# Shaping a nanobody against a GSKIP domain-containing protein

The target was a GSKIP domain-containing protein from Symbiodiniaceae, possibly one domain of it.

Target sequence: MLEPRPLAEDLYHYKEHYQDMFHELEIIRAVPGEPTAHFRLVSRLPSRRTVEVLLSESAFHVQKDSQEESTLRDAKFESFEQLLSSLDGAEVFGTRLCDLVSQRLREDAGDAKSEADDADL

Starting nanobody, numbered sequentially along the chain: EVQLVESGGGLVQPGGSLRLSCAASGRISSIFYMGWYRQAPGKGRELVAGIFIRTGATGYADSVKGRFTISRDNAKNTLYLQMNSLRPEDTAVYYCAFVSERSLAALGNLTAYWGQGTLVTVSS

This is the structural model for those sequences.
Amino acid sequence: MLEPRPLAEDLYHYKEHYQDMFHELEIIRAVPGEPTAHFRLVSRLPSRRTVEVLLSESAFHVQKDSQEESTLRDAKFESFEQLLSSLDGAEVFGTRLCDLVSQRLREDAGDAKSEADDADL
Amino acid sequence: EVQLVESGGGLVQPGGSLRLSCAASGRISSIFYMGWYRQAPGKGRELVAGIFIRTGATGYADSVKGRFTISRDNAKNTLYLQMNSLRPEDTAVYYCAFVSERSLAALGNLTAYWGQGTLVTVSS
């Protein structure tokens, strides 16, 4: 019953919903059905760092890094959030993501109940 | 229905400390974020602190950095807020939120569970 997660859809989702977490996400190659996808990510100020990432089912694999003394080149991350945290640092990443989540929660609290009834309880 | 229950609120003098707790009464699968929010009279609800389960990353409002510490108990899905050096402007009803995610991409489909709130009053 499990379908493989299409990497191309995931990449477009990150580009759409995580816009405030980066300066730019450029999709280099995202072909449905291929076992990998490839994108370039430019972080926000103050770092403004560019990495190129190979995405597979198992990892976000950093291929290139604009920082001369890269600690990220060849690093592999299990999630986009882990990649962002390593790229920007945990404090900056945490603050930005908390702000983003909080904005989404504020919008929901103003309009409708959560759909928690589908959760187990 | 899952319910979140806050505890630990009360009356405290300026400079004092309190520790808030938040526990879920049932099962919540796929929790990725837990946070504390507060609402002072006549104001909107604002972020105090948050923690992400997958990365361990935390975020704090500027007004509480260095004074408040968010933490969780991995075994019990219990969220804590240690509040030190309390000030009158920290007076508010404090709410916890647990947020689960139903898809691989976290921010596209969030489900939030809220507590009913616990009052913290900082006054001499």

All structures and binding effects here were computed, not measured.

## CDR1 and the helix around target V101

The first mutant was Y33L/L110A/A112T. In the starting template, binder Y33 in CDR1 lay against target C98 and V101, while in CDR3, L110 met target R104 and A112 grazed target L105. The predicted loss was large. No reliable pose emerged, leaving no contacts to explain it.

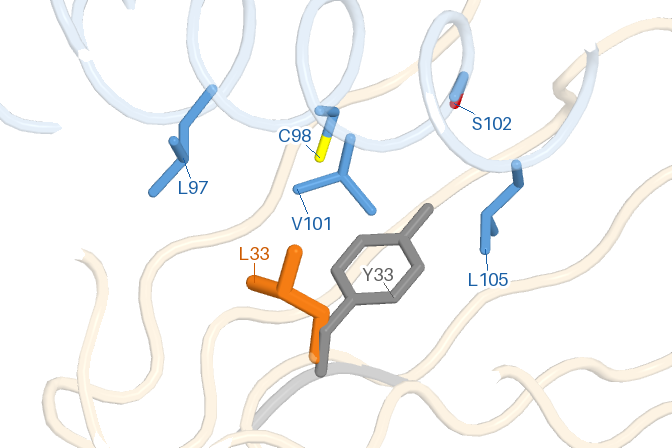
Y33L overlaid on the template pose near target C98 and V101, with the old side chain gray, the new one orange and target residues blue. These views use one predicted model apiece and draw its polar contacts as dashes; only those that persist from model to model count as bonds in the text.

Y33K/Y113N changed the same tyrosine and a CDR3 residue with no lasting target contact. It ranked far worse and could not be placed with confidence. A charge beside the nonpolar target V101 was one plausible cause.

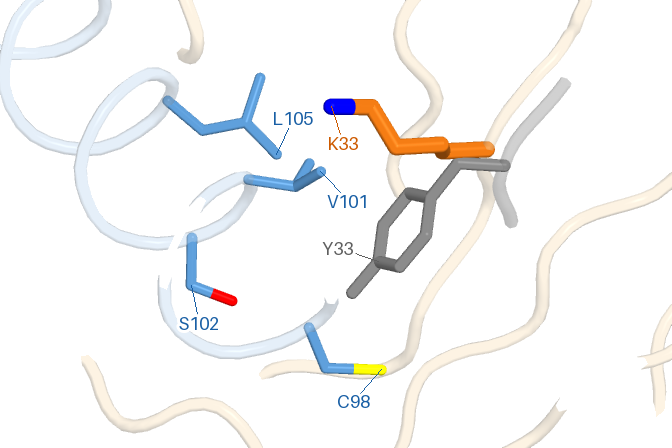
Y33K overlaid on the template pose beside target C98 and V101.

Y33R/L104P/A105T again replaced Y33, along with CDR3's L104, which brushed target R5, and A105, which rested on target H13. The predicted effect was strongly negative, and the pose was uncertain. All three mutants had lost Y33, making it a suspect, though none isolated it.

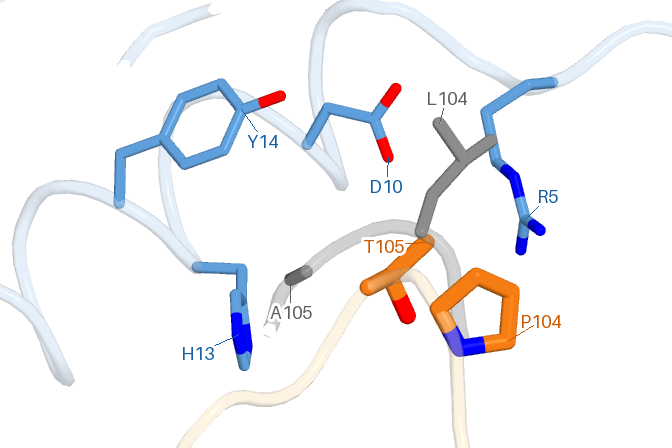
L104P and A105T overlaid on the template pose near target R5 and H13.

## CDR2 and CDR3 across the target helices

In T55V/R102A/L104Y, the old CDR2 threonine had touched target E81 and Q82, binder R102 had no steady partner, and L104 had only skimmed target R5. This mutant ranked better and became the template. In a shifted pose, V55 met target E81 and F93, and Y104 met target Y18 and V101, although binder F32, Y33 and A105 each lost a contact. Added hydrophobic packing may have helped, but no single change could be credited.

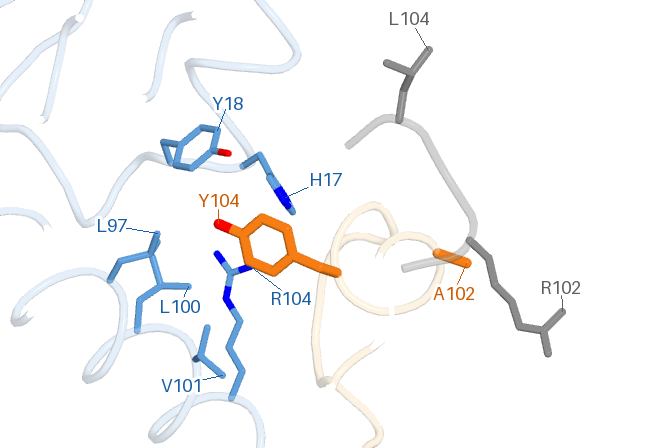
L104Y and R102A with target Y18 and V101, the old binder overlaid on the new pose.

Y33L alone replaced the ring lying against target V101. It was expected to reduce affinity. Leucine still reached that valine, but the pose moved and binder F52 lost its own contact with it, suggesting that the tyrosine helped seat its neighbors.

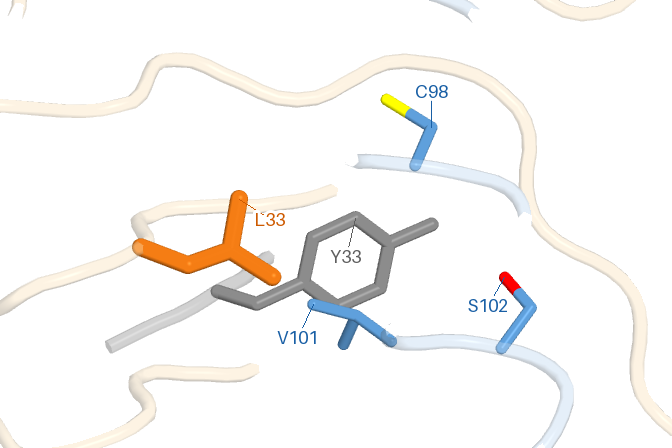
Y33L beside target C98, V101 and S102.

A57K lengthened a CDR2 side chain that sat against target F93. A large predicted loss followed. Lysine kept that contact, but the binder shifted, gaining polar contacts elsewhere while its L107 left target H17. A long, charged residue probably fitted poorly beside the phenyl ring.

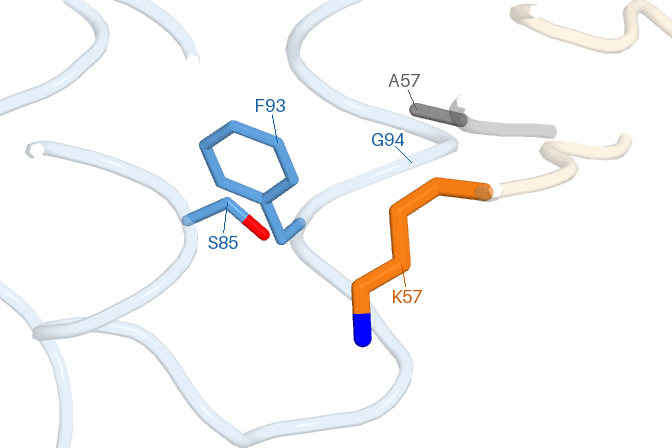
A57K near target S85, F93 and G94.

G108P changed a CDR3 glycine that grazed target R104. The predicted effect was positive, and the change was carried forward. Proline rested on target H17, binder Y104 gained a hydrogen bond to target E81, and binder L107 reached target Y18. Because proline restricts the backbone, it may have steadied the loop as well as adding surface.

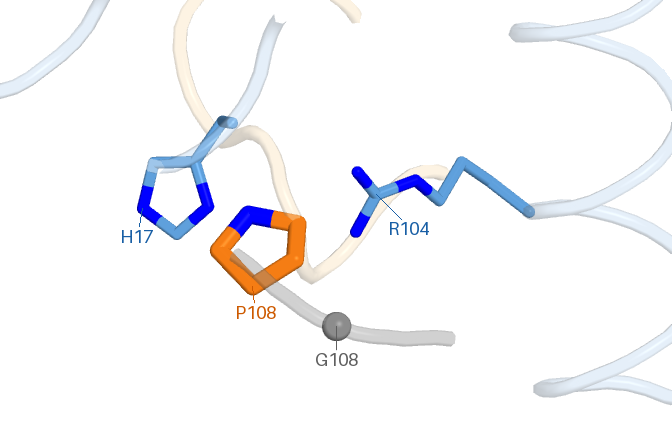
G108P with target H17 and R104.

G50I/L107Y enlarged a CDR2 glycine just within reach of target C98 and a CDR3 leucine nestled among target Y18, L100 and R104. The pair ranked far worse. I50 met target L97, C98 and V101, and Y107 hydrogen-bonded to target H17 and R104, but the binder moved and its framework Y37 lost target S102. The extra bulk seemed to buy new contacts at the cost of established ones.

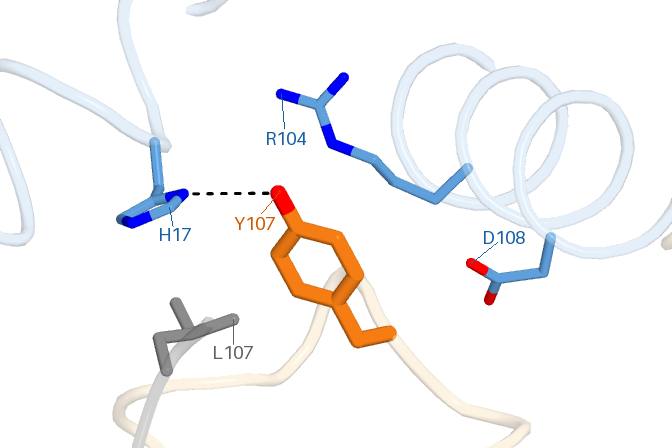
L107Y near target H17 and R104, the old binder overlaid on the new pose.

F52Y/G59Q/P108H altered F52, which covered target L97, C98 and V101; G59, which skirted target G94, T95 and C98; and P108, on target H17. It was expected to reduce affinity sharply. Without a dependable pose, the cause stayed unresolved.

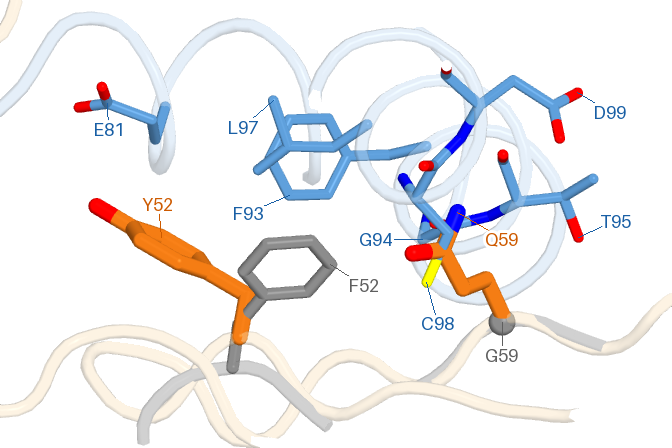
F52Y and G59Q overlaid on the template pose near target G94, L97 and C98.

G50T/Y104P/L107F replaced the glycine near target C98, the tyrosine hydrogen-bonded to target Y18 and E81, and the leucine on target Y18, L100 and R104. The predicted loss was large, with no trustworthy placement. As in G50I/L107Y, binder positions 50 and 107 both grew, so crowding was possible, though proline could also have distorted CDR3.

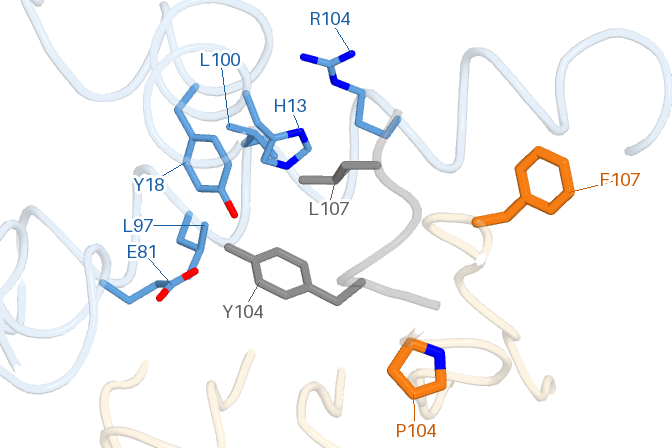
Y104P and L107F overlaid on the template pose near target Y18, E81 and L100.

## Around target E81 and L105

V55L/A112R changed a valine touching target E81 and F93 and an alanine touching target L105. It ranked worse. R112 added a hydrogen bond to the backbone of target D108, but L55 lost target F93, binder R54 lost its salt bridge to target E81, and Y104 left target Y18. Those losses apparently outweighed the new bond.

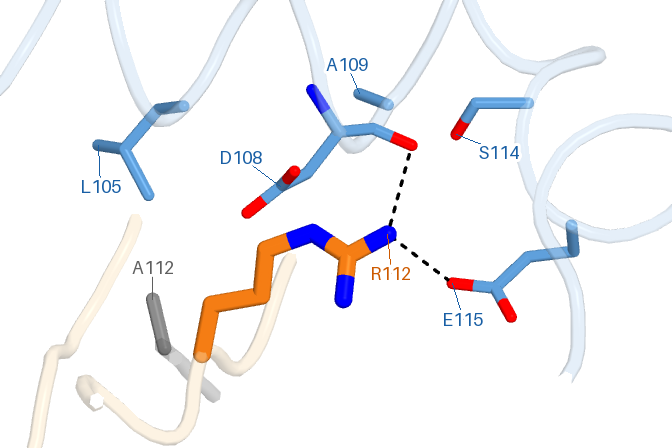
A112R near target L105 and D108.

F32N/G59E put polar residues where CDR1's F32 had lightly touched target L97 and V101, and CDR2's G59 had bordered target G94, T95 and C98. The predicted effect was strongly negative, and no pose was convincing. Both mutants that enlarged G59 fared this way, hinting at limited room, although each carried other changes.

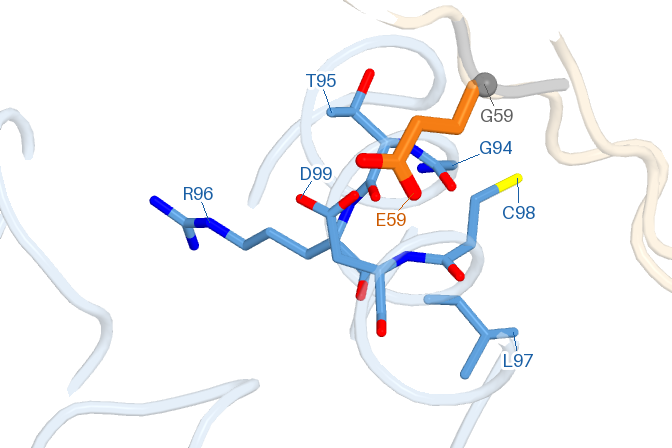
G59E overlaid on the template pose beside target G94, T95 and C98.

F52Y alone added a hydroxyl to the CDR2 ring covering target L97, C98 and V101. The result was a predicted loss. Tyrosine kept target L97 but traded the other two for E81 and F93, and the binder's R54 salt bridge disappeared. The hydroxyl likely drew the ring off its nonpolar patch.

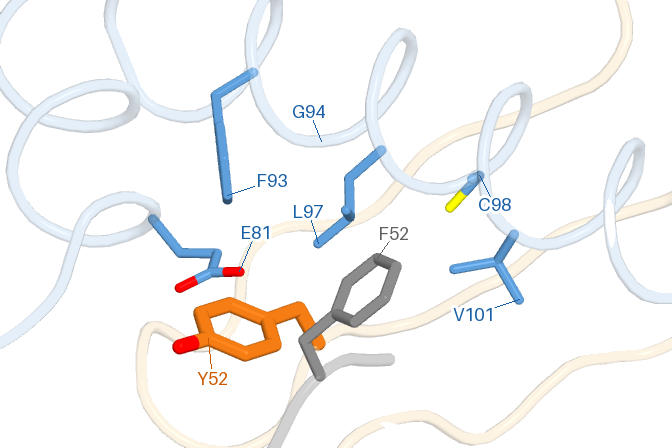
F52Y among target E81, F93, L97 and C98.

Y33L/Y104F/L110F changed the residues contacting target V101, target Y18 and E81, and target L105, respectively. It ranked far worse. All three new side chains touched target V101, and F110 also met target R104 and L105, but F104 could not make the tyrosine's hydrogen bonds. That may have compounded the cost seen earlier with Y33L alone.

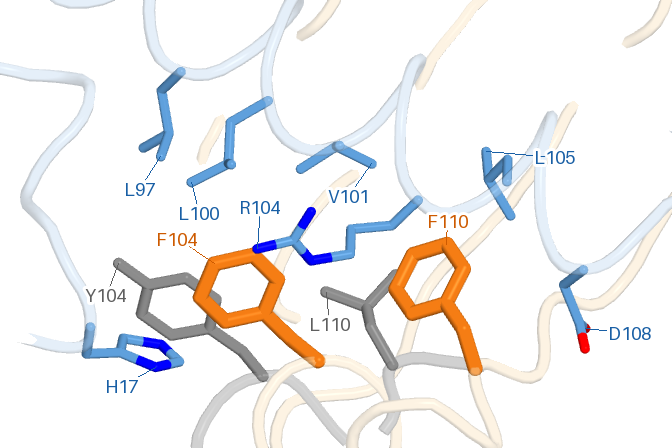
Y104F and L110F near target V101, R104 and L105.

L110S/T111A shrank two CDR3 residues, the first resting on target L105 and the second just brushing it. This was expected to reduce affinity greatly. Neither replacement held a contact, and binder L107 and A112 lost target L100 and L105, respectively. Removing the leucine's hydrophobic cover was the likelier cause.

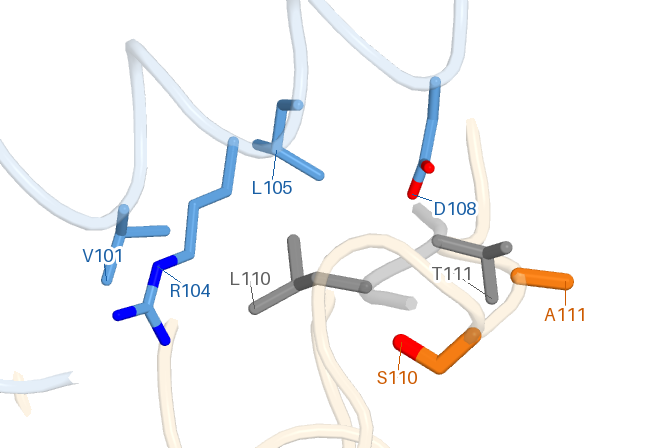
L110S and T111A near target R104 and L105.

R54V/L110I replaced the CDR2 arginine paired with target E81 and the leucine on target L105. The predicted effect was neutral, so the template stayed. V54 made no lasting contact, while I110 met target V101, R104 and L105. Either the salt bridge mattered little or the new packing offset its loss.

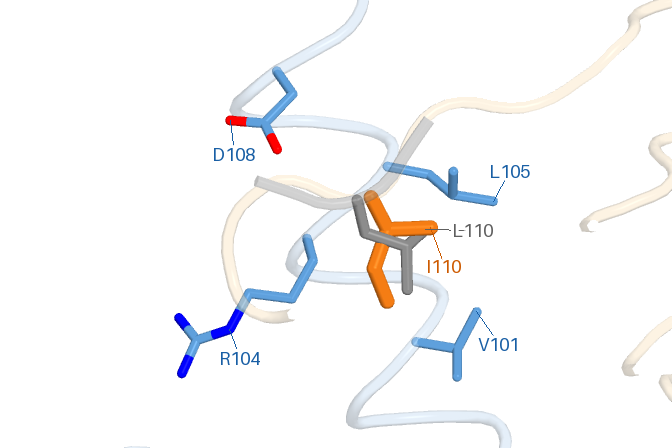
L110I beside target V101, R104 and L105.

## Target E81 and the helix from D10 to Y18

F32Y/A105I changed a ring at the edge of target L97 and V101 and a CDR3 alanine with no steady partner. It was expected to enhance affinity and became the template. Y32 hydrogen-bonded to target E81, which lost its salt bridge to binder R54. I105 lay against target D10, H13 and Y14, and Y104 moved from target Y18 to R5 and D10, hydrogen-bonding to the latter. A hydroxyl suits a carboxylate, and isoleucine offers a helix more surface, so either change could have contributed.

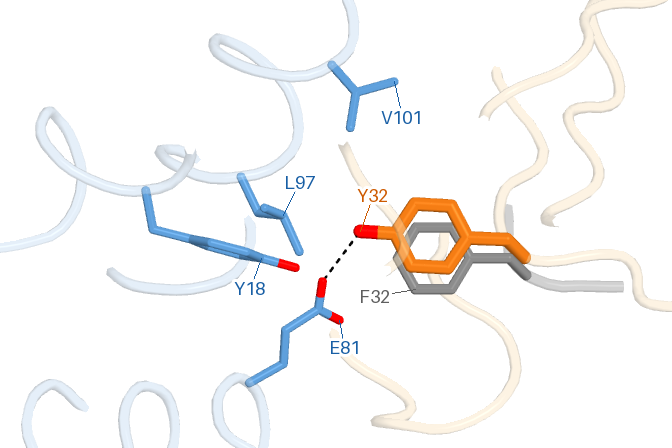
F32Y near target E81, L97 and V101.

L107T replaced a leucine that touched target H17, Y18 and L100 and made a backbone hydrogen bond to target R104. The predicted loss was large. Threonine held no steady contact, the pose shifted, and binder Y104 and I105 changed partners. The leucine had probably anchored CDR3 in a way the shorter, more polar residue could not.

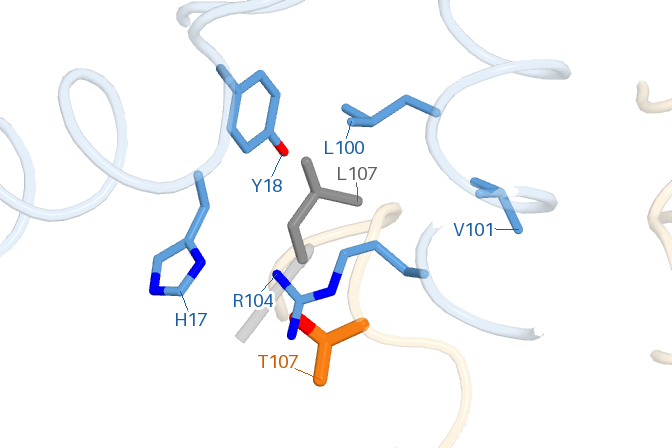
L107T among target H17, Y18, L100 and R104.

## The whole interface

The best design carried F32Y/T55V/R102A/L104Y/A105I/G108P and ranked far better than the start, with a confidently modelled interface.

Final sequence: EVQLVESGGGLVQPGGSLRLSCAASGRISSIYYMGWYRQAPGKGRELVAGIFIRVGATGYADSVKGRFTISRDNAKNTLYLQMNSLRPEDTAVYYCAFVSEASYIALPNLTAYWGQGTLVTVSS

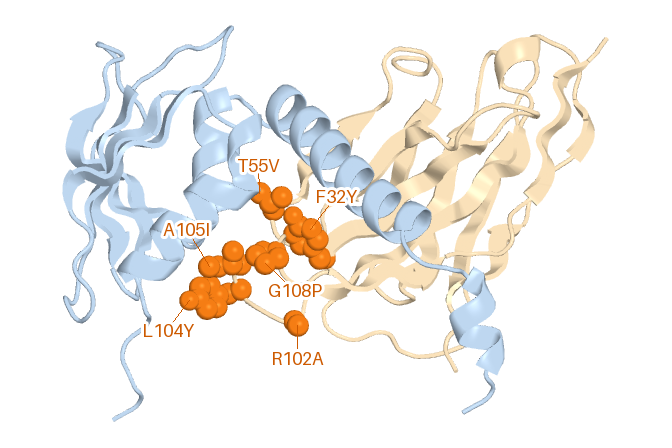
The final complex, with the target pale blue, the binder pale orange and side chains differing from the start as orange spheres.

The predictions favored covering target L97, C98, V101 and L105 with aromatic and aliphatic side chains: binder Y33, L47, F52, V99 and W114, with Y37 hydrogen-bonding to target S102. Beside target F93, they favored the compact V55 and A57. In CDR3, they favored leucine at 107 against target Y18 and L100, proline at 108 against target H17, and leucine or isoleucine at 110. Tyrosines at binder 32 and 104 facing target carboxylates, and isoleucine at 105, were also favored, though only tested alongside other changes.

The predictions disfavored leucine at binder 33, a hydroxyl on F52, lysine at 57 and threonine at 107. Less certainly, they argued against enlarging binder G50 or G59, placing a ring at 107, or shrinking L110.